# Fitting a nanobody to a cupin domain protein

The site posed a problem of mixed chemistry. Its strands and loops set hydrophobic side chains among acids, bases and a histidine, so a binder had to cover greasy surface while leaving polar groups with suitable partners. The target was an (S)-ureidoglycine aminohydrolase cupin domain-containing protein from Actinomycetota.

Target sequence: MSLIQFQDLKDMSAAVDVPIPDSNTHVRMHRLHTWDNGTSVMIVDFPPGWSRPFSGSYVCAEEFLVFEGELHMSGDVIVAGDHTWVPPNSLREGAFTPNGAHALAWFYGAPDWVRSIDEVGKISQIRTHINDVDSGPIRHEGANGIVGKTLKVSPGEYHVEQKCEIINIIERTWSLHSPGEVLNLSGQEIVRFSE

Starting nanobody: EVQLVESGGGVVQPGGSLRLSCVASRIDISYRYMAWYRQTPGNQRDWLATILDDDSTDYADSVKGRFTVSRDNAKNTVYLQMNSLRPEDTALYYCRDYNKRYWGQGTLVTVSS

Every structure and every effect on binding described here was computed, not measured. Numbering ran sequentially along each chain, without an antibody scheme. All swaps were in the binder, and the starting design served as the current lead until displaced.

## Trial 1: p.Asn99Pro/p.Lys100Arg

In CDR3, Asn99 hydrogen-bonded to the backbone of target Gln125, while Lys100 grazed target Asp76. Predicted affinity fell, and the variant had no reliable placement. Proline cannot donate a hydrogen bond and restricts the backbone, which may have hurt, though the swaps were not separated.

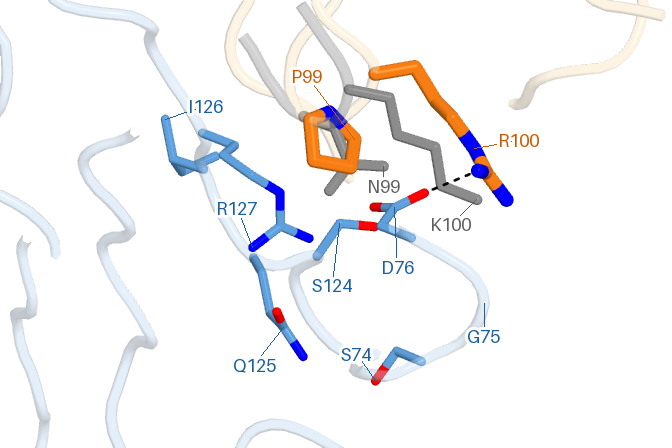
Swaps p.Asn99Pro/p.Lys100Arg near target Asp76 and Gln125, with old side chains gray, new ones orange and target residues blue. Dashes in these pictures mark polar contacts in a single prediction; the description keeps to bonds found in a majority of the models.

## Trial 2: p.Thr50Val/p.Leu52Ile

CDR2's Thr50 touched and hydrogen-bonded to target His140, and Leu52 rested against target Ala143. Predicted affinity fell sharply, leaving no trustworthy pose. Valine resembles threonine but lacks its hydroxyl, so a lost hydrogen bond was a plausible cause, as was isoleucine's different branching.

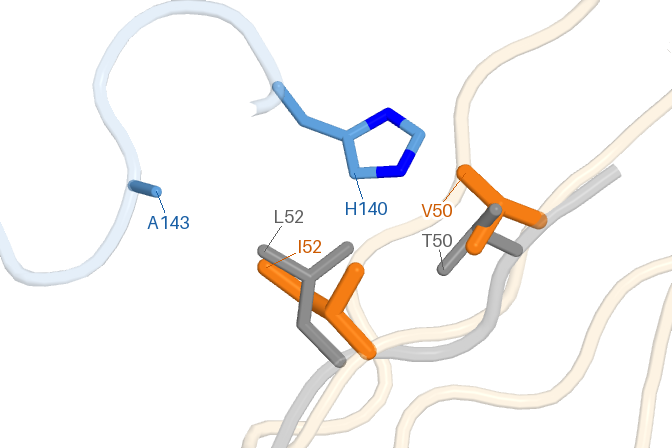
Swaps p.Thr50Val/p.Leu52Ile beside target His140 and Ala143.

## Trial 3: p.Asp53Tyr/p.Tyr98Ser

Asp53 in CDR2 hydrogen-bonded to target Asn144, and Tyr98 in CDR3 lay against target Ile126 and His140. The pair brought a large fall in predicted affinity, with no settled pose. Serine was probably too short to span those residues, and the added tyrosine may have fitted poorly.

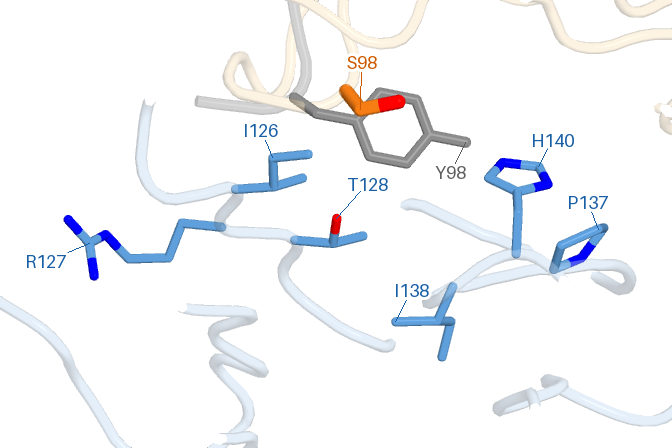
Swap p.Tyr98Ser near target Ile126 and His140.

## Trial 4: p.Asp53Gln/p.Arg96Phe

Asp53, the partner of target Asn144, changed alongside CDR3's Arg96, which hydrogen-bonded to target Thr128. Predicted affinity dropped, and the binder's position was uncertain. Phenylalanine could not supply arginine's hydrogen bond, although glutamine might have shared the blame.

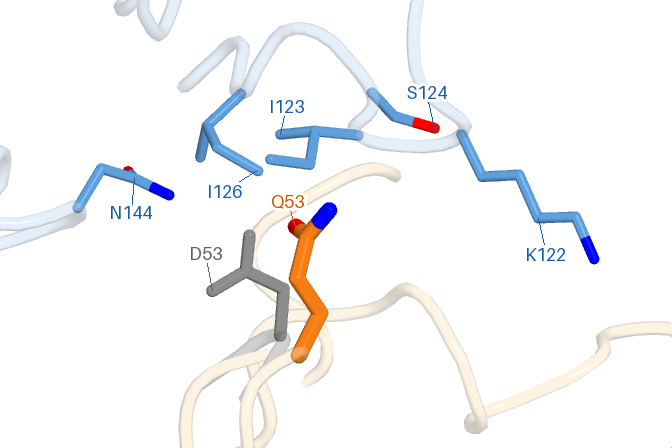
Swap p.Asp53Gln near target Ile123 and Asn144.

## Trial 5: p.Tyr98Glu

This swap removed only the binder's ring against target Ile126 and His140. Predicted affinity rose, and the variant became the current lead.

Glu98 hydrogen-bonded to target His140. That histidine also gained contact with binder Tyr33 and Trp47 and a hydrogen bond from binder Asp58, while binder Arg101 left target His129. A carboxylate can accept a hydrogen bond from histidine, and glutamate apparently had the reach to do so.

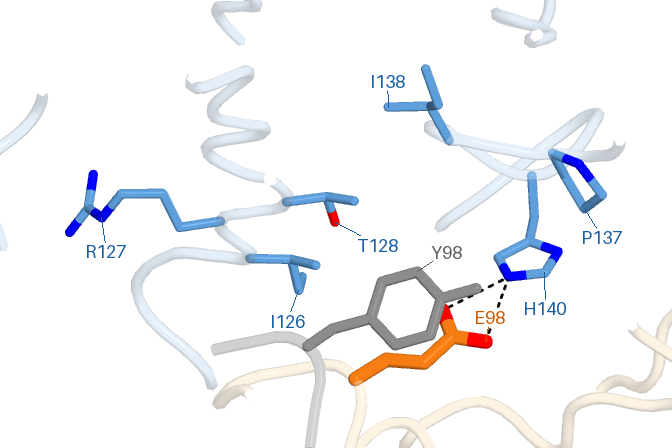
Swap p.Tyr98Glu near target Ile126 and His140.

## Trial 6: p.Tyr33Asn/p.Asp58Pro

Tyr33 in CDR1 covered target Ile123, Ile126 and His140 and hydrogen-bonded to target Asn144. Asp58 in CDR2 touched and hydrogen-bonded to target His140. Predicted affinity climbed, so both swaps joined Glu98 in the current lead.

Asn33 still met target Ile126, and Pro58 only brushed His140. Binder CDR2 let go of target Ile123, Ala143 and Asn144, while framework Tyr37 reached target Val133 and framework Gln44 engaged target Asp132 and Asp134. The binder seemed to have shifted toward its framework, but neither swap could be credited alone.

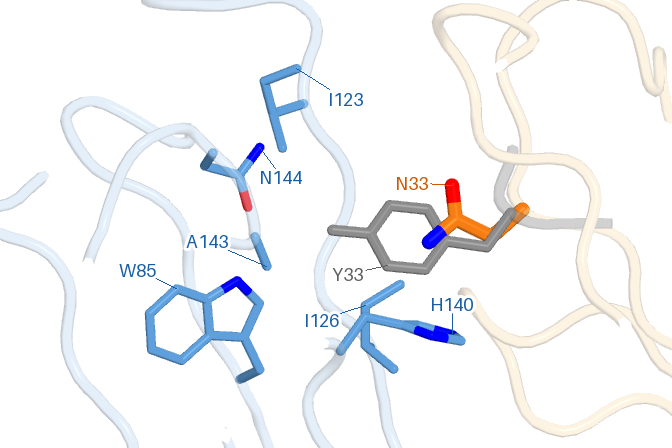
Swap p.Tyr33Asn near target Ile123, Ile126, His140 and Asn144.

## Trial 7: p.Glu98Asp/p.Arg101Gly

Glu98 touched target Ile126, hydrogen-bonded to His140 and paired its backbone with that of target Arg127. CDR3's Arg101 formed a salt bridge with target Asp82 and bonded to the target's Val77 backbone, but pressed against the like-charged Arg127. Predicted affinity fell steeply, and no dependable pose emerged. Aspartate may have been too short for the histidine, while glycine offered no side chain at all.

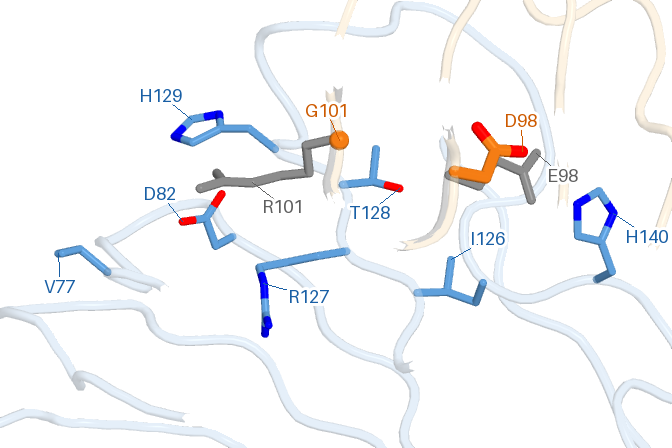
Swaps p.Glu98Asp/p.Arg101Gly, overlaid on the earlier design's pose, near target Asp82, Arg127 and His140.

## Trial 8: p.Leu52Ala/p.Glu98Gln

Binder Leu52 now leaned on target His140, Glu98's hydrogen-bond partner. The fall in predicted affinity was large. Ala52 made no lasting contact, and Gln98 kept target Ile126 and the backbone pairing but lost His140. Both swaps withdrew from the histidine, which likely explained the cost.

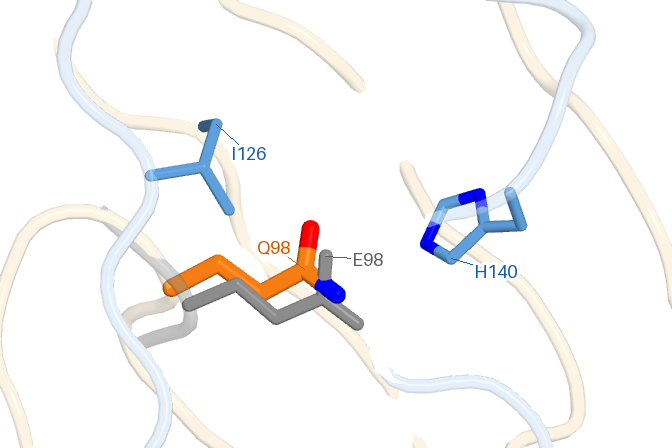
Swap p.Glu98Gln near target Ile126 and His140.

## Trial 9: p.Arg96Asp/p.Glu98Gly

Binder Arg96 hydrogen-bonded to target Thr128 and the Arg127 backbone, while Glu98 spanned target Ile126 and His140. Predicted affinity plunged, without a credible pose. Reversing one charge and deleting the other side chain probably stripped CDR3 of its polar anchors.

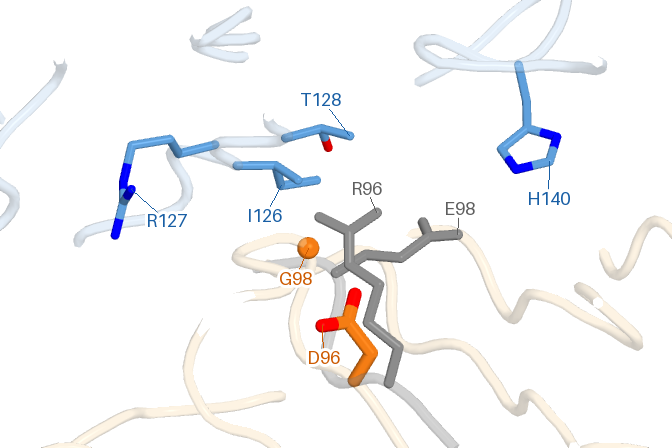
Swaps p.Arg96Asp/p.Glu98Gly near target Arg127, Thr128 and His140.

## Trial 10: p.Leu52Phe/p.Arg101Ser

Leu52 sat against target His140, and Arg101 paired with target Asp82. Predicted affinity fell far below the current lead's, and the complex could not be placed reliably. Phenylalanine may have crowded the histidine, or serine may have been too short to find a partner.

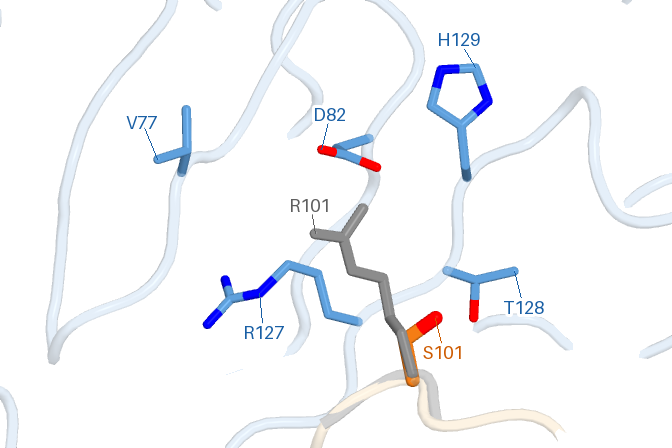
Swap p.Arg101Ser, overlaid on the earlier design's pose, near target Asp82 and Arg127.

## Trial 11: p.Glu98Phe/p.Asn99Gly

Glu98 bonded to target His140, while Asn99 touched target Ser124 and bonded to the Gln125 backbone. Predicted affinity declined. Phe98 spread over target Ile126, Pro137, Ile138 and His140, and Gly99 paired with the target's Arg127 backbone. Binder Lys100 also lost a salt bridge to target Asp76. Broader hydrophobic contact apparently did not repay the lost polar bonds.

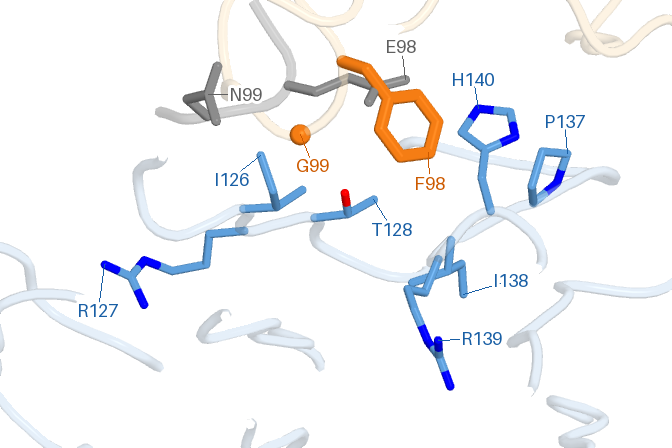
Swaps p.Glu98Phe/p.Asn99Gly near target Ile126, Pro137, Ile138 and His140.

## Trial 12: p.Asp53Lys/p.Asn99Asp

Binder Asp53 no longer had a consistent partner, whereas Asn99 bonded to the backbone of target Gln125. A steep fall in predicted affinity followed, with no reliable pose. Aspartate lacks asparagine's side-chain donor, which could have mattered, but the charge reversal at 53 clouded the cause.

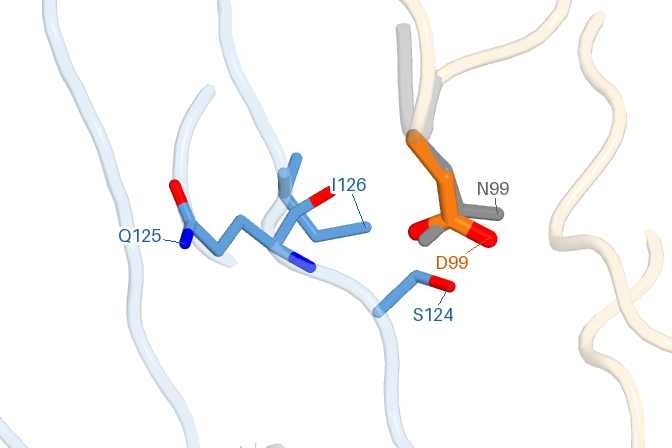
Swap p.Asn99Asp, overlaid on the earlier design's pose, near target Ser124 and Gln125.

## Trial 13: p.Tyr31Ser/p.Arg96Ser

CDR1's Tyr31 rested on target Lys122, and Arg96 held target Arg127 and Thr128. Predicted affinity dropped heavily, and the pose was unresolved. Serine probably could not match arginine's reach, though the tyrosine was lost too.

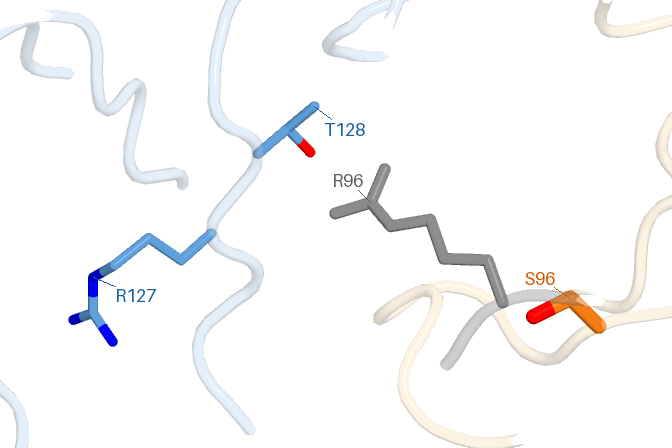
Swap p.Arg96Ser near target Arg127 and Thr128.

## Trial 14: p.Glu98Lys

This swap reversed the binder's charge beside target Ile126 and His140. Predicted affinity fell sharply. Lys98 still hydrogen-bonded to His140 and added a bond to the backbone of target Pro137, although binder Leu52 lost the histidine. A hydrogen bond alone was evidently insufficient, suggesting that this spot preferred negative charge.

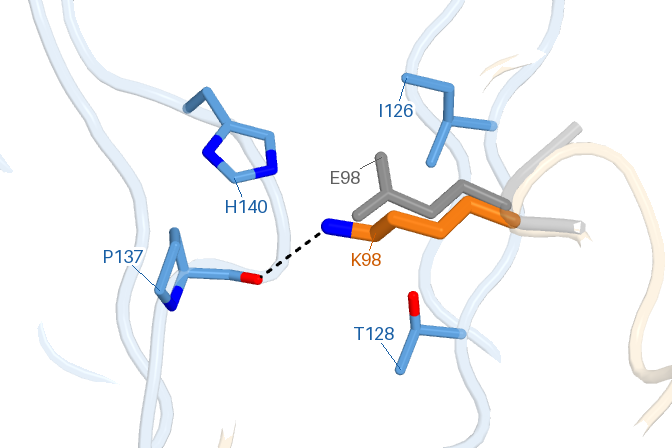
Swap p.Glu98Lys near target Ile126, Pro137 and His140.

## Trial 15: p.Arg101His

Binder Arg101 bridged to target Asp82 while lying against target Arg127. Predicted affinity went down. His101 bonded to the Arg127 backbone and touched target Thr128 and Asp132. Framework Arg45 gained a backbone bond to target Asp134, as Tyr37 and Gln44 gave up contacts. The new partners seemingly did not make up for the salt bridge.

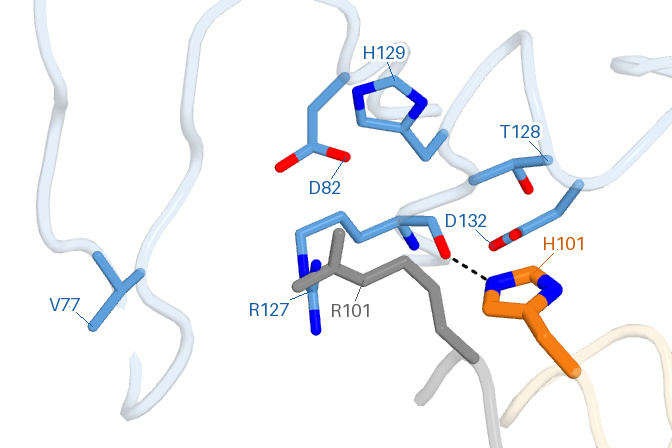
Swap p.Arg101His near target Asp82, Arg127, Thr128 and Asp132.

## Trial 16: p.Glu98Trp/p.Asn99Thr

Glu98 hydrogen-bonded to target His140, and Asn99 to the backbone of target Gln125. Predicted affinity suffered a large fall. Trp98 covered target Ile126, Pro137, Ile138 and His140, while Thr99 only skimmed target Ser124 through Ile126. As with phenylalanine, an aromatic ring seemed a poor trade for the polar bonds.

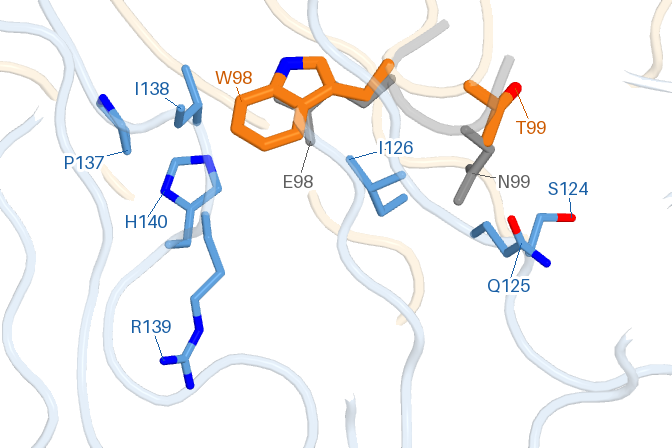
Swaps p.Glu98Trp/p.Asn99Thr near target Gln125, Ile126, Pro137 and His140.

## Trial 17: p.Tyr31Trp/p.Pro58Gln

Binder Tyr31 lay on target Lys122, and Pro58 lightly touched target His140. Predicted affinity sank steeply. Trp31 found no stable partner, whereas Gln58 met His140 and bonded to the backbone of target Glu141. These contacts did not readily explain so large a loss.

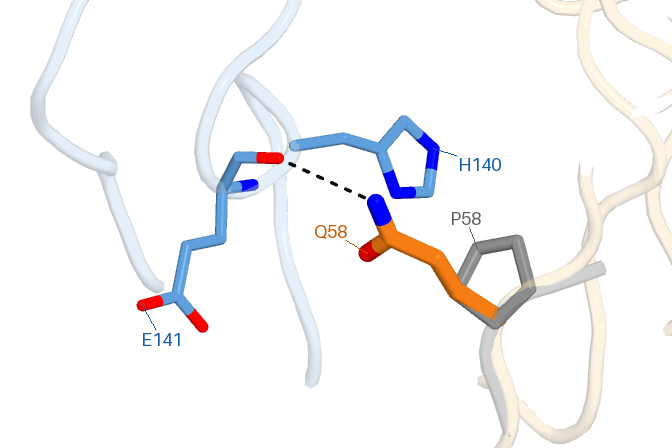
Swap p.Pro58Gln near target His140 and Glu141.

## Trial 18: p.Tyr31Gly/p.Arg101Asn

Tyr31 contacted target Lys122, and Arg101 paired with target Asp82 beside the like-charged Arg127. Predicted affinity rose, making this variant the current lead.

Gly31 scarcely reached target Lys122, while Asn101 touched and hydrogen-bonded to target Asp132. Framework Gln44 bonded to target Ser154, Arg45 took over its backbone bond to target Asp134, and Pro58 settled against target His140. Binder Tyr37 left target Val133.

Escaping Arg127's charge could not be the whole explanation, since histidine had also removed the arginine. Asparagine's bond to Asp132 may have made the difference, but glycine's share was unknown.

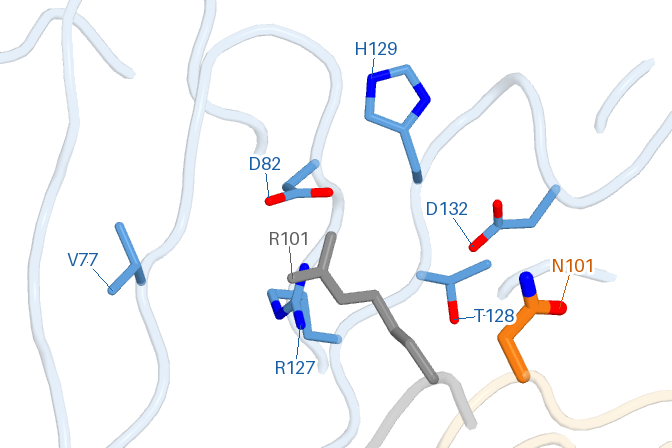
Swap p.Arg101Asn near target Asp82, Arg127 and Asp132.

## What the predictions favored

The best design carried p.Tyr31Gly/p.Tyr33Asn/p.Asp58Pro/p.Tyr98Glu/p.Arg101Asn. Its predicted affinity was far above the start's, with moderate confidence in the modelled interface.

Final nanobody: EVQLVESGGGVVQPGGSLRLSCVASRIDISGRNMAWYRQTPGNQRDWLATILDDDSTPYADSVKGRFTVSRDNAKNTVYLQMNSLRPEDTALYYCRDENKNYWGQGTLVTVSS

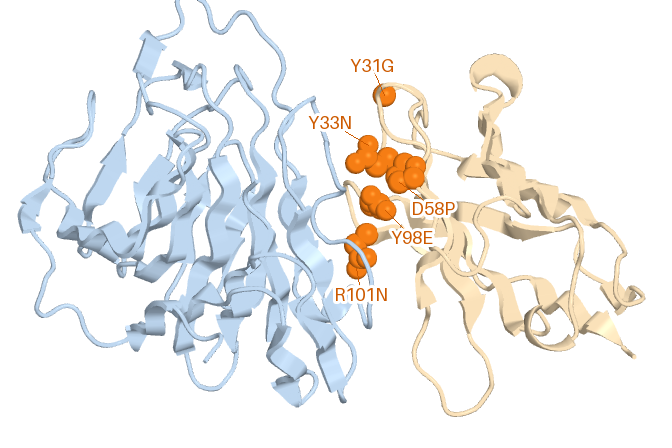
The whole final complex, with the target pale blue, the binder pale orange and the side chains that differ from the start as orange spheres.

The predictions favored a binder gathered around target His140. Glu98 and Thr50 supplied hydrogen bonds, while Trp47, Leu52 and Pro58 supplied nonpolar contact. Glutamate at 98 had the clearest support, outperforming tyrosine and lysine in single swaps. Nearby, binder Asn99 rested on target Ile126.

The target's acidic stretch provided another foothold, taking a neutral donor, binder Asn101, at Asp132 and a salt bridge from framework Arg45 at Asp134. Framework Gln44 added a hydrogen bond to target Ser154. Smaller residues at binder positions 31 and 33 were accommodated, though only tested in pairs.

The predictions argued against lysine at binder position 98 and histidine at 101. With less certainty, because those swaps came in pairs, they also disfavored aromatic, shortened or neutral replacements for Glu98, and replacing binder Thr50, Leu52, Arg96 or Asn99.